Engineer: A histidine sits in an aromatic-rich loop of our target, Regulation of enolase 1, facing an antibody Fv.

The target sequence is: MSANFHRIHDAEWTTEPAQARTEGDRLIVEAQEGSDFWEKTFYGFCHQNGHAMLAPWDGTKAVEVSFDLSSFTELYDQAGLMLWHGQDQWIKAGVEVNDGVAHVGAVVTDRFSDWSLSPVPEWGGRIVTIRASYHDEAVVIRARTDEHPWRTIRVARFAYPTNKQAGPFLCSPKRAGFEVAFTKWKMTEPDQDLHTDPPIAD

The starting Fv is: VH: EVQLVQSGAEVKKPGASVKVSCKASGYTFTGYDMHWVRQAPGQGLEWIGYIDPRNDDTTYRRKFQGRVTMTADTSTSTVYMELSSLRSEDTAVYYCARWSNAKEAFEYWGQGTLVTVSS VL: DVQVTQSPSSLSASVGDRVTITCRSSQSVIPFRYGPSLSWYLHKPGKAPQLLIYEISKRASGVPDRFSGSGSGTDFTLTISSLQPEDFATYYCQQLYAEEITFGQGTKVEIK

The two are predicted to dock like this:
Amino acid sequence: MSANFHRIHDAEWTTEPAQARTEGDRLIVEAQEGSDFWEKTFYGFCHQNGHAMLAPWDGTKAVEVSFDLSSFTELYDQAGLMLWHGQDQWIKAGVEVNDGVAHVGAVVTDRFSDWSLSPVPEWGGRIVTIRASYHDEAVVIRARTDEHPWRTIRVARFAYPTNKQAGPFLCSPKRAGFEVAFTKWKMTEPDQDLHTDPPIAD
Amino acid sequence: EVQLVQSGAEVKKPGASVKVSCKASGYTFTGYDMHWVRQAPGQGLEWIGYIDPRNDDTTYRRKFQGRVTMTADTSTSTVYMELSSLRSEDTAVYYCARWSNAKEAFEYWGQGTLVTVSS
Amino acid sequence: DVQVTQSPSSLSASVGDRVTITCRSSQSVIPFRYGPSLSWYLHKPGKAPQLLIYEISKRASGVPDRFSGSGSGTDFTLTISSLQPEDFATYYCQQLYAEEITFGQGTKVEIK
């Protein structure tokens, strides 16, 4: 695995994906049909069979995940960054397909899921980076593409002093055969503040 | 290919327990909930409950609460359903069925296990 | 508790007939994600049930196009456009609501 995947050797899947393989500097992962992360809100169901590759994360570093949107074609195809404390306490942030269009957003879960979404049709087919940085019991979540600057997409409470984990995630709620190419998973120095974009780490 | 293979027919006396197995193959066992559905002679399909084999969380129809126990063994990809305090009305064919989140339906079924409760 | 009532409870038909079975639920099927939870199954004695239709109107893999589903809200219909010898069976609708699954009581389709 390349230098672009710092924590892969410390990581474990929450649920084993259908397939995972290395192709050059990319990690290609195929999600299982019907995989998702969701707790109750609006729908009444809990789905805990999504795929998150999690390594220990104490919040002293920012975490970034990058992935290619080229395969995102069907309803609820999704990938991004997971911040995890337990089955009832997590944040998934990334891109999902809704209404035929890529959307960037987050689900913040503390026993119940709280979902935000914003359409980003101009991101189609690009490499997206999701970054989270921890500060004073909160996380600031930013996203960018190879052609679009950092955008803050969520500020959320994540007040768990110990046993935090983080890593890439993917789900395929409505189909089989969804593959995501992850191109980066790194921990970096934390964000300076809420109103200053972090440097782009090549 | 997905297959669900159940244990063989059982004959039990009233008051006994029965444990039916369902061995799964052809997919990632922990990625899908397993449900149990039964059909008594001359009756329709009746849902019993389900288990999430990843963490052993269960949900049972109220009628069966306290008499049914479902377990999963990930090392053998097998789900078990145990029904206790058997009565003659528990005579039925018991099916395991894999739930599809994507379709919100039972896409794959076991072949069924006849449980006969007679004195 | 959700009540799911099928009509008729049985019917007699000949090969080639158009058959219509209805399903009424006490709870509306809500499309929470594009996929309303209403499905239809075929069941023959000595066989496992077989999924025919999911999400009201989508055919499961391998199901012939003579089977179609329709409906909304609380009222749903399974139609067999031209009955074949293998279609003589009992048909069930099924709804998921509030974490519980309810089957209709069944509709037996018999050869005339």

Analyst: That is target His47, with each chain numbered sequentially rather than by an antibody scheme. All structures and binding changes here are computed predictions, not measurements.

Engineer: VL Ile30, in CDR-L1, has no steady target contact. Does Ile30Pro raise, lower or preserve predicted binding?

Analyst: It lowers it, so the starting design remains the parent. The variant has no reliable modelled pose. Proline restricts the backbone and may reshape the loop, though the contacts offer no explanation.

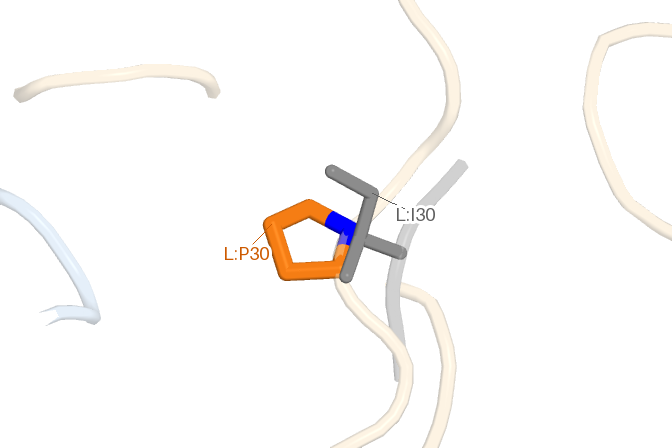
VL Ile30Pro, old side chain gray and new orange, with no target residue (otherwise blue) near enough to draw. Here and below, any dashes link polar atoms that lie close in one sampled model; the discussion ignores those that don't recur across predictions.

Engineer: VH Asn101, in CDR-H3, hydrogen-bonds to the target's Gly34 backbone and rests against Gly34 and His47. VL Tyr97, in CDR-L3, has no regular partner. Would you expect VH Asn101Phe + VL Tyr97Asp to bind more strongly or more weakly?

Analyst: Far more weakly, by prediction, and its placement is uncertain. Phenylalanine is bulky and cannot replace the amide's hydrogen bond, a plausible cause, but the new VL charge could also contribute.

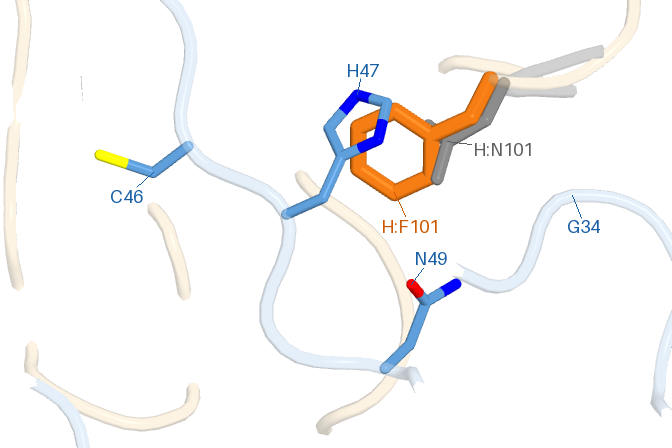
VH Asn101Phe with target Gly34, Cys46, His47 and Asn49.

Engineer: Neither VH Asp52 nor Asp57, in CDR-H2, consistently touches the target. Does Asp52Asn + Asp57Arg strengthen the modelled hold?

Analyst: Yes, predicted binding strengthens, and this becomes the parent. VH Asn52 hydrogen-bonds to target Gln48. VH Arg57 forms a salt bridge with target Glu39 and lies against Cys46, although near the like charge of Lys40. Elsewhere, VL Tyr34 settles against target Tyr76, while some CDR-H1 contacts with target Gln32 and Glu33 disappear. Replacing idle carboxylates with groups that find partners probably helps, but neither substitution can take sole credit.

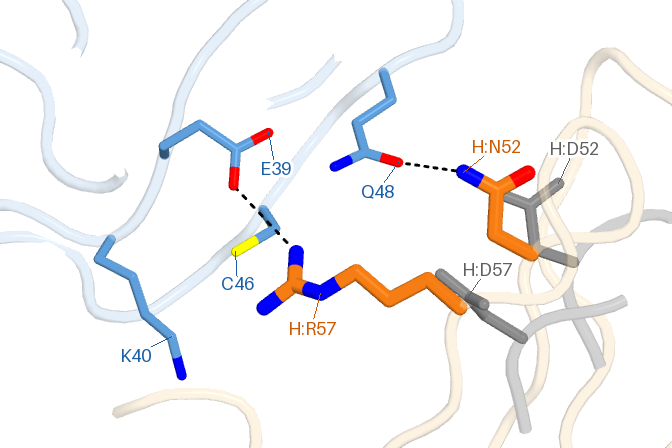
VH Asp52Asn + Asp57Arg with target Glu39, Lys40, Cys46 and Gln48.

Engineer: VH Asn101 now also hydrogen-bonds to target His47, and VH Glu104 grazes target Phe45. Does Asn101Asp + Glu104Asp give better predicted affinity than the parent has?

Analyst: No, far poorer predicted affinity, with no dependable pose. Aspartate keeps asparagine's shape but exchanges a hydrogen-bond donor for negative charge, which may not suit that spot. Shortening VH Glu104 could matter too.

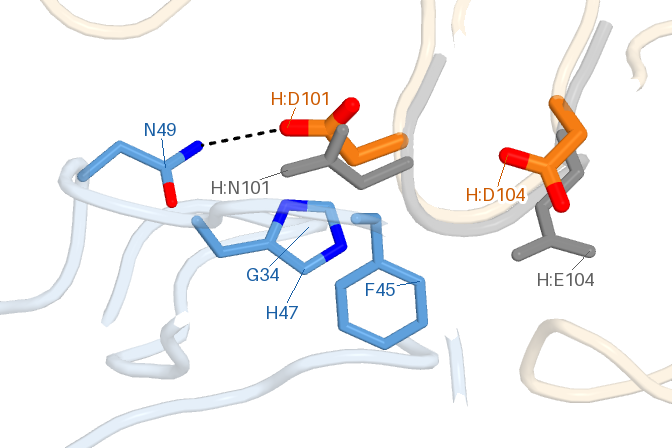
VH Asn101Asp + Glu104Asp with target Gly34, Phe45, His47 and Asn49.

Engineer: The backbone of VH Gly31, in CDR-H1, hydrogen-bonds to target Gln32 and Asn49. Does Gly31Asn disrupt the modelled association?

Analyst: No, it is predicted to be about the same, and the parent stays. The backbone still bonds to target Asn49, though not Gln32, and VL Arg33 gains contact with target Phe45. This position seems to work through its main chain, so the added amide contributes little.

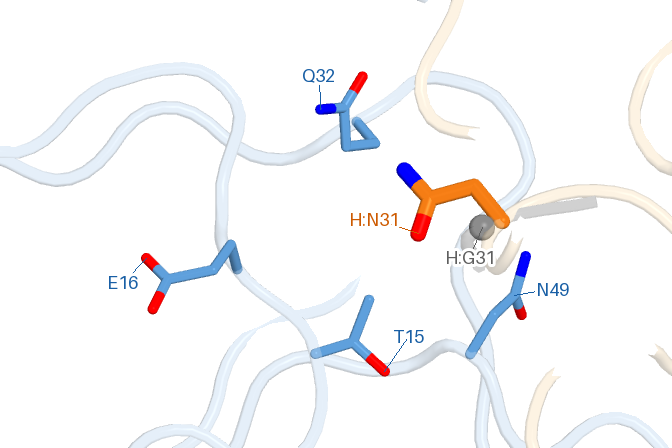
VH Gly31Asn with target Thr15, Glu16, Gln32 and Asn49.

Engineer: VL Glu55, in CDR-L2, forms a salt bridge with target Lys174. VL Glu99, in CDR-L3, pairs with target Lys40 and lies against Gly44 and Phe45. Should Glu55Lys + Glu99Asn go into affinity maturation?

Analyst: No, it is predicted to undermine binding severely, and no convincing complex emerges. One substitution points a positive charge toward a target lysine, and the other removes a lysine's acidic partner. Either or both could be responsible.

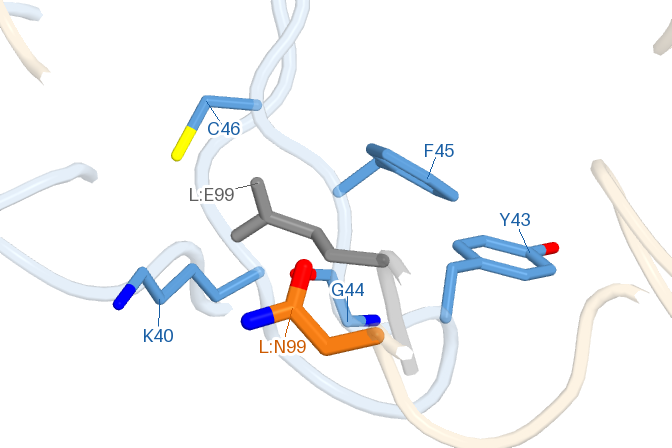
VL Glu99Asn with target Lys40, Tyr43, Gly44, Phe45 and Cys46.

Engineer: VH Arg57 pairs with target Glu39, touches Cys46 and sits near Lys40. Does Arg57Glu raise, lower or preserve computed binding?

Analyst: It roughly preserves it, and the parent keeps arginine. The glutamate finds no steady partner, and VH Asn52 loses its bond to target Gln48, while VH Tyr32 gains hydrogen bonds to target Gln32 and Glu33. Tolerance of a charge reversal suggests that this salt bridge is dispensable.

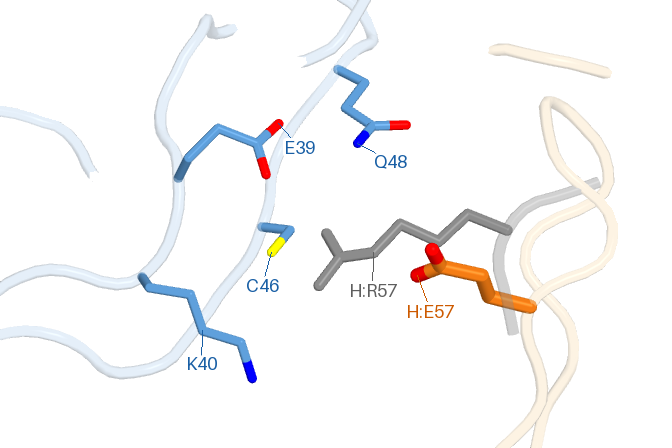
VH Arg57Glu with target Glu39, Lys40, Cys46 and Gln48.

Engineer: VH Gly31 bonds to target Gln32 and Asn49, and VH Asn101 to target Gly34 and His47. Would you call Gly31Asn + Asn101Ile a stronger or weaker predicted binder?

Analyst: A much weaker one, without a trustworthy modelled pose. Since Gly31Asn alone is neutral on this parent, suspicion falls on isoleucine, whose branched side chain cannot hydrogen-bond.

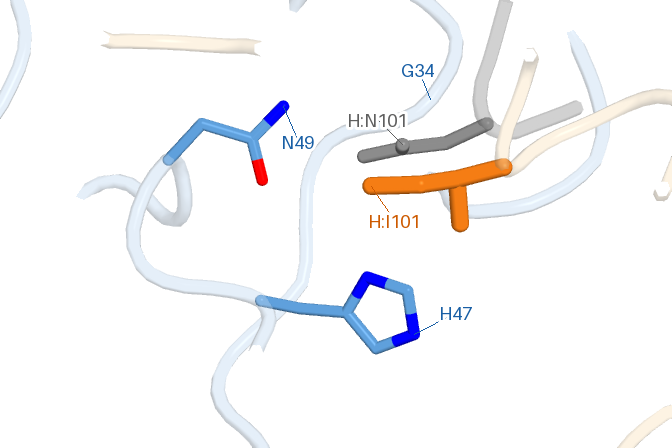
VH Asn101Ile with target Gly34, His47 and Asn49.

Engineer: VL Ile30 and Pro36, in CDR-L1, both lack steady target contacts. Does Ile30Pro + Pro36Gly strengthen the modelled hold?

Analyst: Yes, predicted binding strengthens, making this the parent. Neither new residue engages the target. VL Arg33 gains contact with target Leu75 but loses its salt bridge to Asp36, and VH Arg57 gains one to target Asp88. Ile30Pro alone is unfavorable in the starting design, so glycine may give the loop freedom to accommodate that proline. This is tentative, because the parent also differs and Pro36Gly is not isolated.

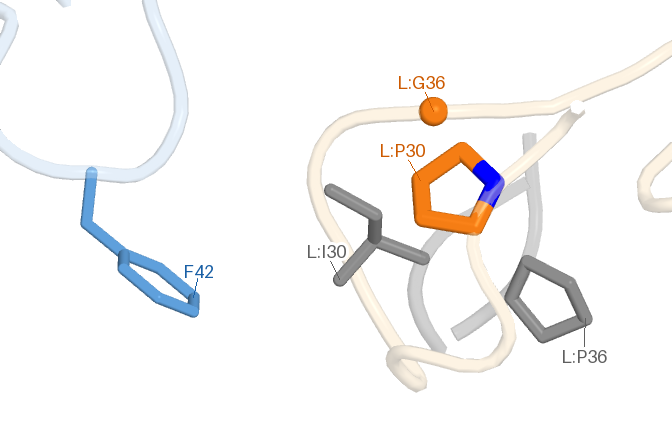
VL Ile30Pro + Pro36Gly with target Phe42.

Engineer: In this parent, VH Gly31 bonds to target Asn49, and VH Asn101 to target Gly34, His47 and Asn49. Does Gly31Asn + Asn101Ile give better expected affinity here?

Analyst: No, expected affinity is again far poorer, and the pose is unresolved. The altered CDR-L1 apparently cannot compensate for losing the polar contacts of VH Asn101.

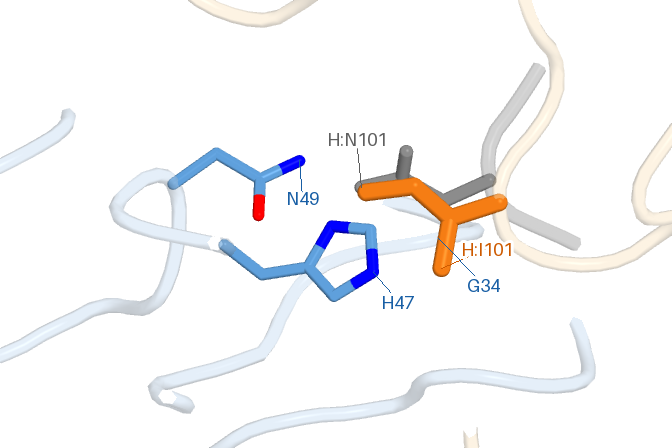
VH Asn101Ile beside target Gly34, His47 and Asn49.

Engineer: Does VH Asn101Ile alone, replacing the amide that makes those same bonds, disrupt the modelled association?

Analyst: Yes, the predicted association is badly disrupted, with no reliable placement. This substitution is therefore sufficient for the loss. A need for a small, neutral side chain that both donates and accepts hydrogen bonds would also fit the phenylalanine and aspartate variants.

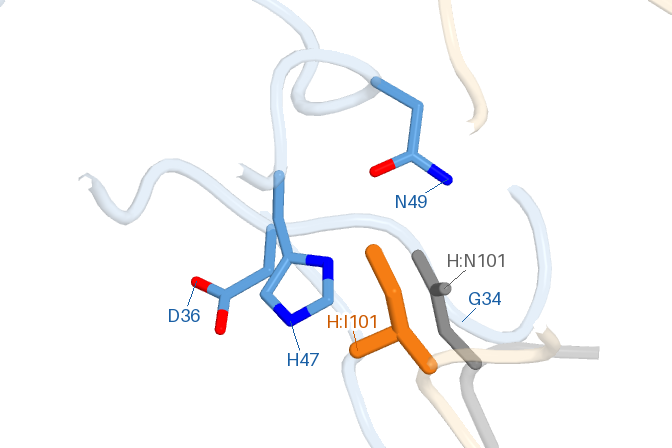
VH Asn101Ile with target Gly34, Asp36, His47 and Asn49.

Engineer: VL Ala98, in CDR-L3, just brushes target Tyr43 and Gly44. Should Ala98Gly go into affinity maturation?

Analyst: Yes, it is predicted to boost binding, and it joins the parent. Glycine lightly touches the same residues plus target Phe45, and VH Gly31 regains its bond to target Gln32. Meanwhile VH Arg57 loses its salt bridges, and VL Arg33 leaves target Leu75. Removing the methyl may ease CDR-L3 against the target's aromatic loop, but the contacts do not clearly explain the gain.

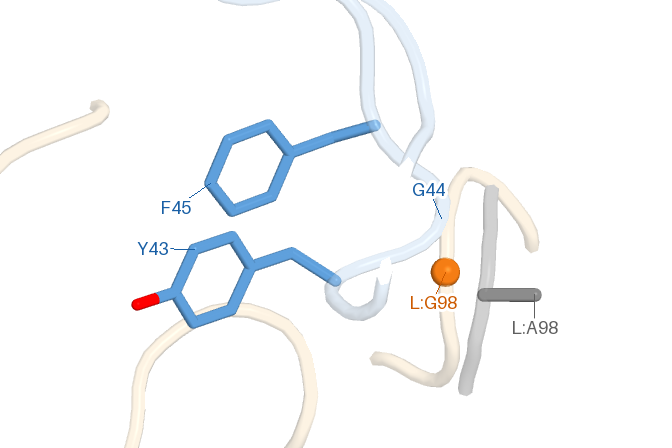
VL Ala98Gly with target Tyr43, Gly44 and Phe45.

Engineer: VH Arg54, in CDR-H2, rests on target Thr14 and hydrogen-bonds to Gln87 and the backbones of Thr14 and Gln48. VL Glu55 pairs with target Lys174. Does VH Arg54Met + VL Glu55Asp raise, lower or preserve predicted binding?

Analyst: It lowers predicted binding. Methionine leans on target Gln48 without arginine's hydrogen bonds. Aspartate keeps the charge but makes no steady contact, probably being too short to reach target Lys174. The two effects cannot be separated.

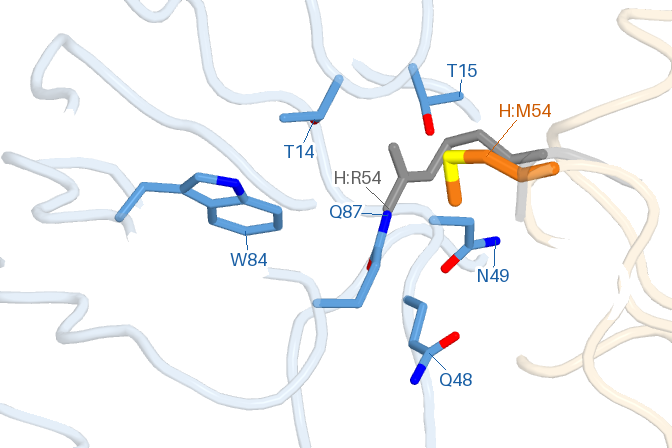
VH Arg54Met with target Thr14, Thr15, Gln48, Asn49, Trp84 and Gln87.

Engineer: VL Arg33, in CDR-L1, now only skims target Tyr43. Does Arg33Gln strengthen the modelled hold?

Analyst: No, predicted binding stays roughly where it is, and the parent is unchanged. Glutamine makes just a glancing contact with target Lys174, so one marginal contact seems to replace another.

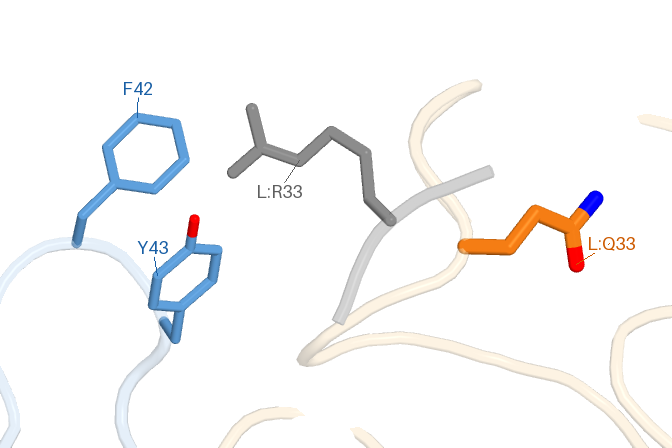
VL Arg33Gln with target Phe42 and Tyr43.

Engineer: VH Ala102, in CDR-H3, nestles against target Glu33 and Lys174, its backbone bonding to the lysine. VH Arg54 still engages target Thr14, Gln48 and Gln87. Does Arg54Thr + Ala102Glu give better computed affinity than the parent has?

Analyst: No, far poorer computed affinity. Threonine only grazes target Thr14, Thr15 and Gln87. Glutamate retains alanine's contacts but puts negative charge beside target Glu33. Lost hydrogen bonds and repulsion may both contribute.

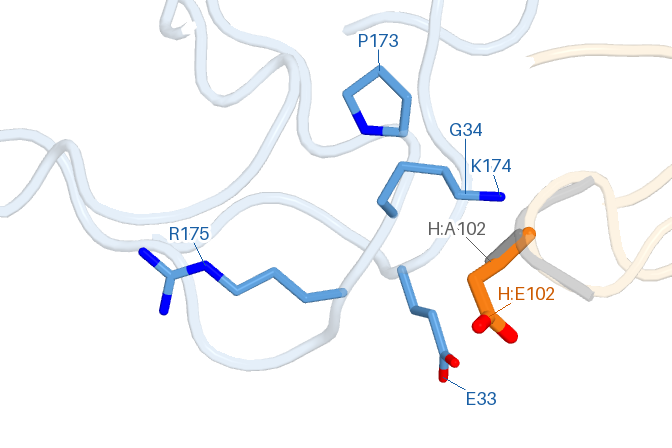
VH Ala102Glu with target Glu33, Gly34, Pro173, Lys174 and Arg175.

Engineer: Which design is best overall?

Analyst: The one carrying VH Asp52Asn + Asp57Arg and VL Ile30Pro + Pro36Gly + Ala98Gly. Its predicted binding is far better than the starting design's, and its interface is modelled with confidence.

Its sequence is: VH: EVQLVQSGAEVKKPGASVKVSCKASGYTFTGYDMHWVRQAPGQGLEWIGYINPRNDRTTYRRKFQGRVTMTADTSTSTVYMELSSLRSEDTAVYYCARWSNAKEAFEYWGQGTLVTVSS VL: DVQVTQSPSSLSASVGDRVTITCRSSQSVPPFRYGGSLSWYLHKPGKAPQLLIYEISKRASGVPDRFSGSGSGTDFTLTISSLQPEDFATYYCQQLYGEEITFGQGTKVEIK

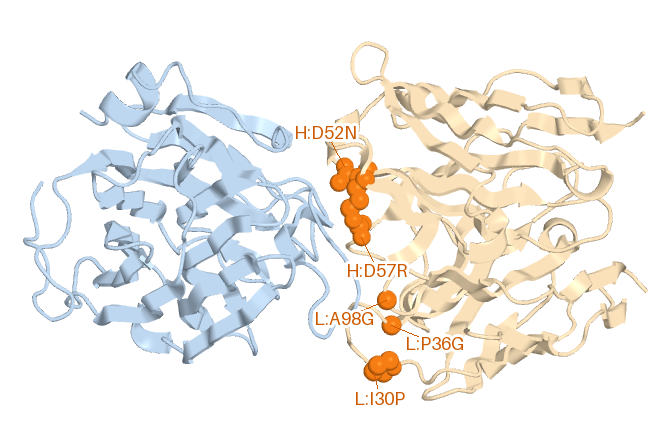
The final complex, target pale blue and binder pale orange, with side chains that differ from the start as orange spheres.

Engineer: What does this target want from a binder?

Analyst: Most clearly, the predictions favor asparagine at VH 101, bonding to target Gly34, His47 and Asn49. Paired substitutions suggest a small uncharged residue at VH 102, a long hydrogen-bond donor at VH 54, a neutral amide at VH 52 facing target Gln48, and glutamate at VL 55 reaching target Lys174.

The modelled interface also has VH Lys103 paired with target Glu33, VL Glu99 against target Phe45, and VL Tyr34 among target Tyr43, Phe45, Tyr76, Pro173 and Lys174, though no variant isolates their roles. Glycine at VL 98 and the combination of VL Pro30 and Gly36 are favored, perhaps through loop shape, while VH 31, VH 57 and VL 33 tolerate the single substitutions tried.

The predictions argue against a hydrophobic side chain at VH 101 and, less directly, against acids at VH 101 or 102, losing the hydrogen bonds of VH Arg54, and shortening VL Glu55 or reversing its charge.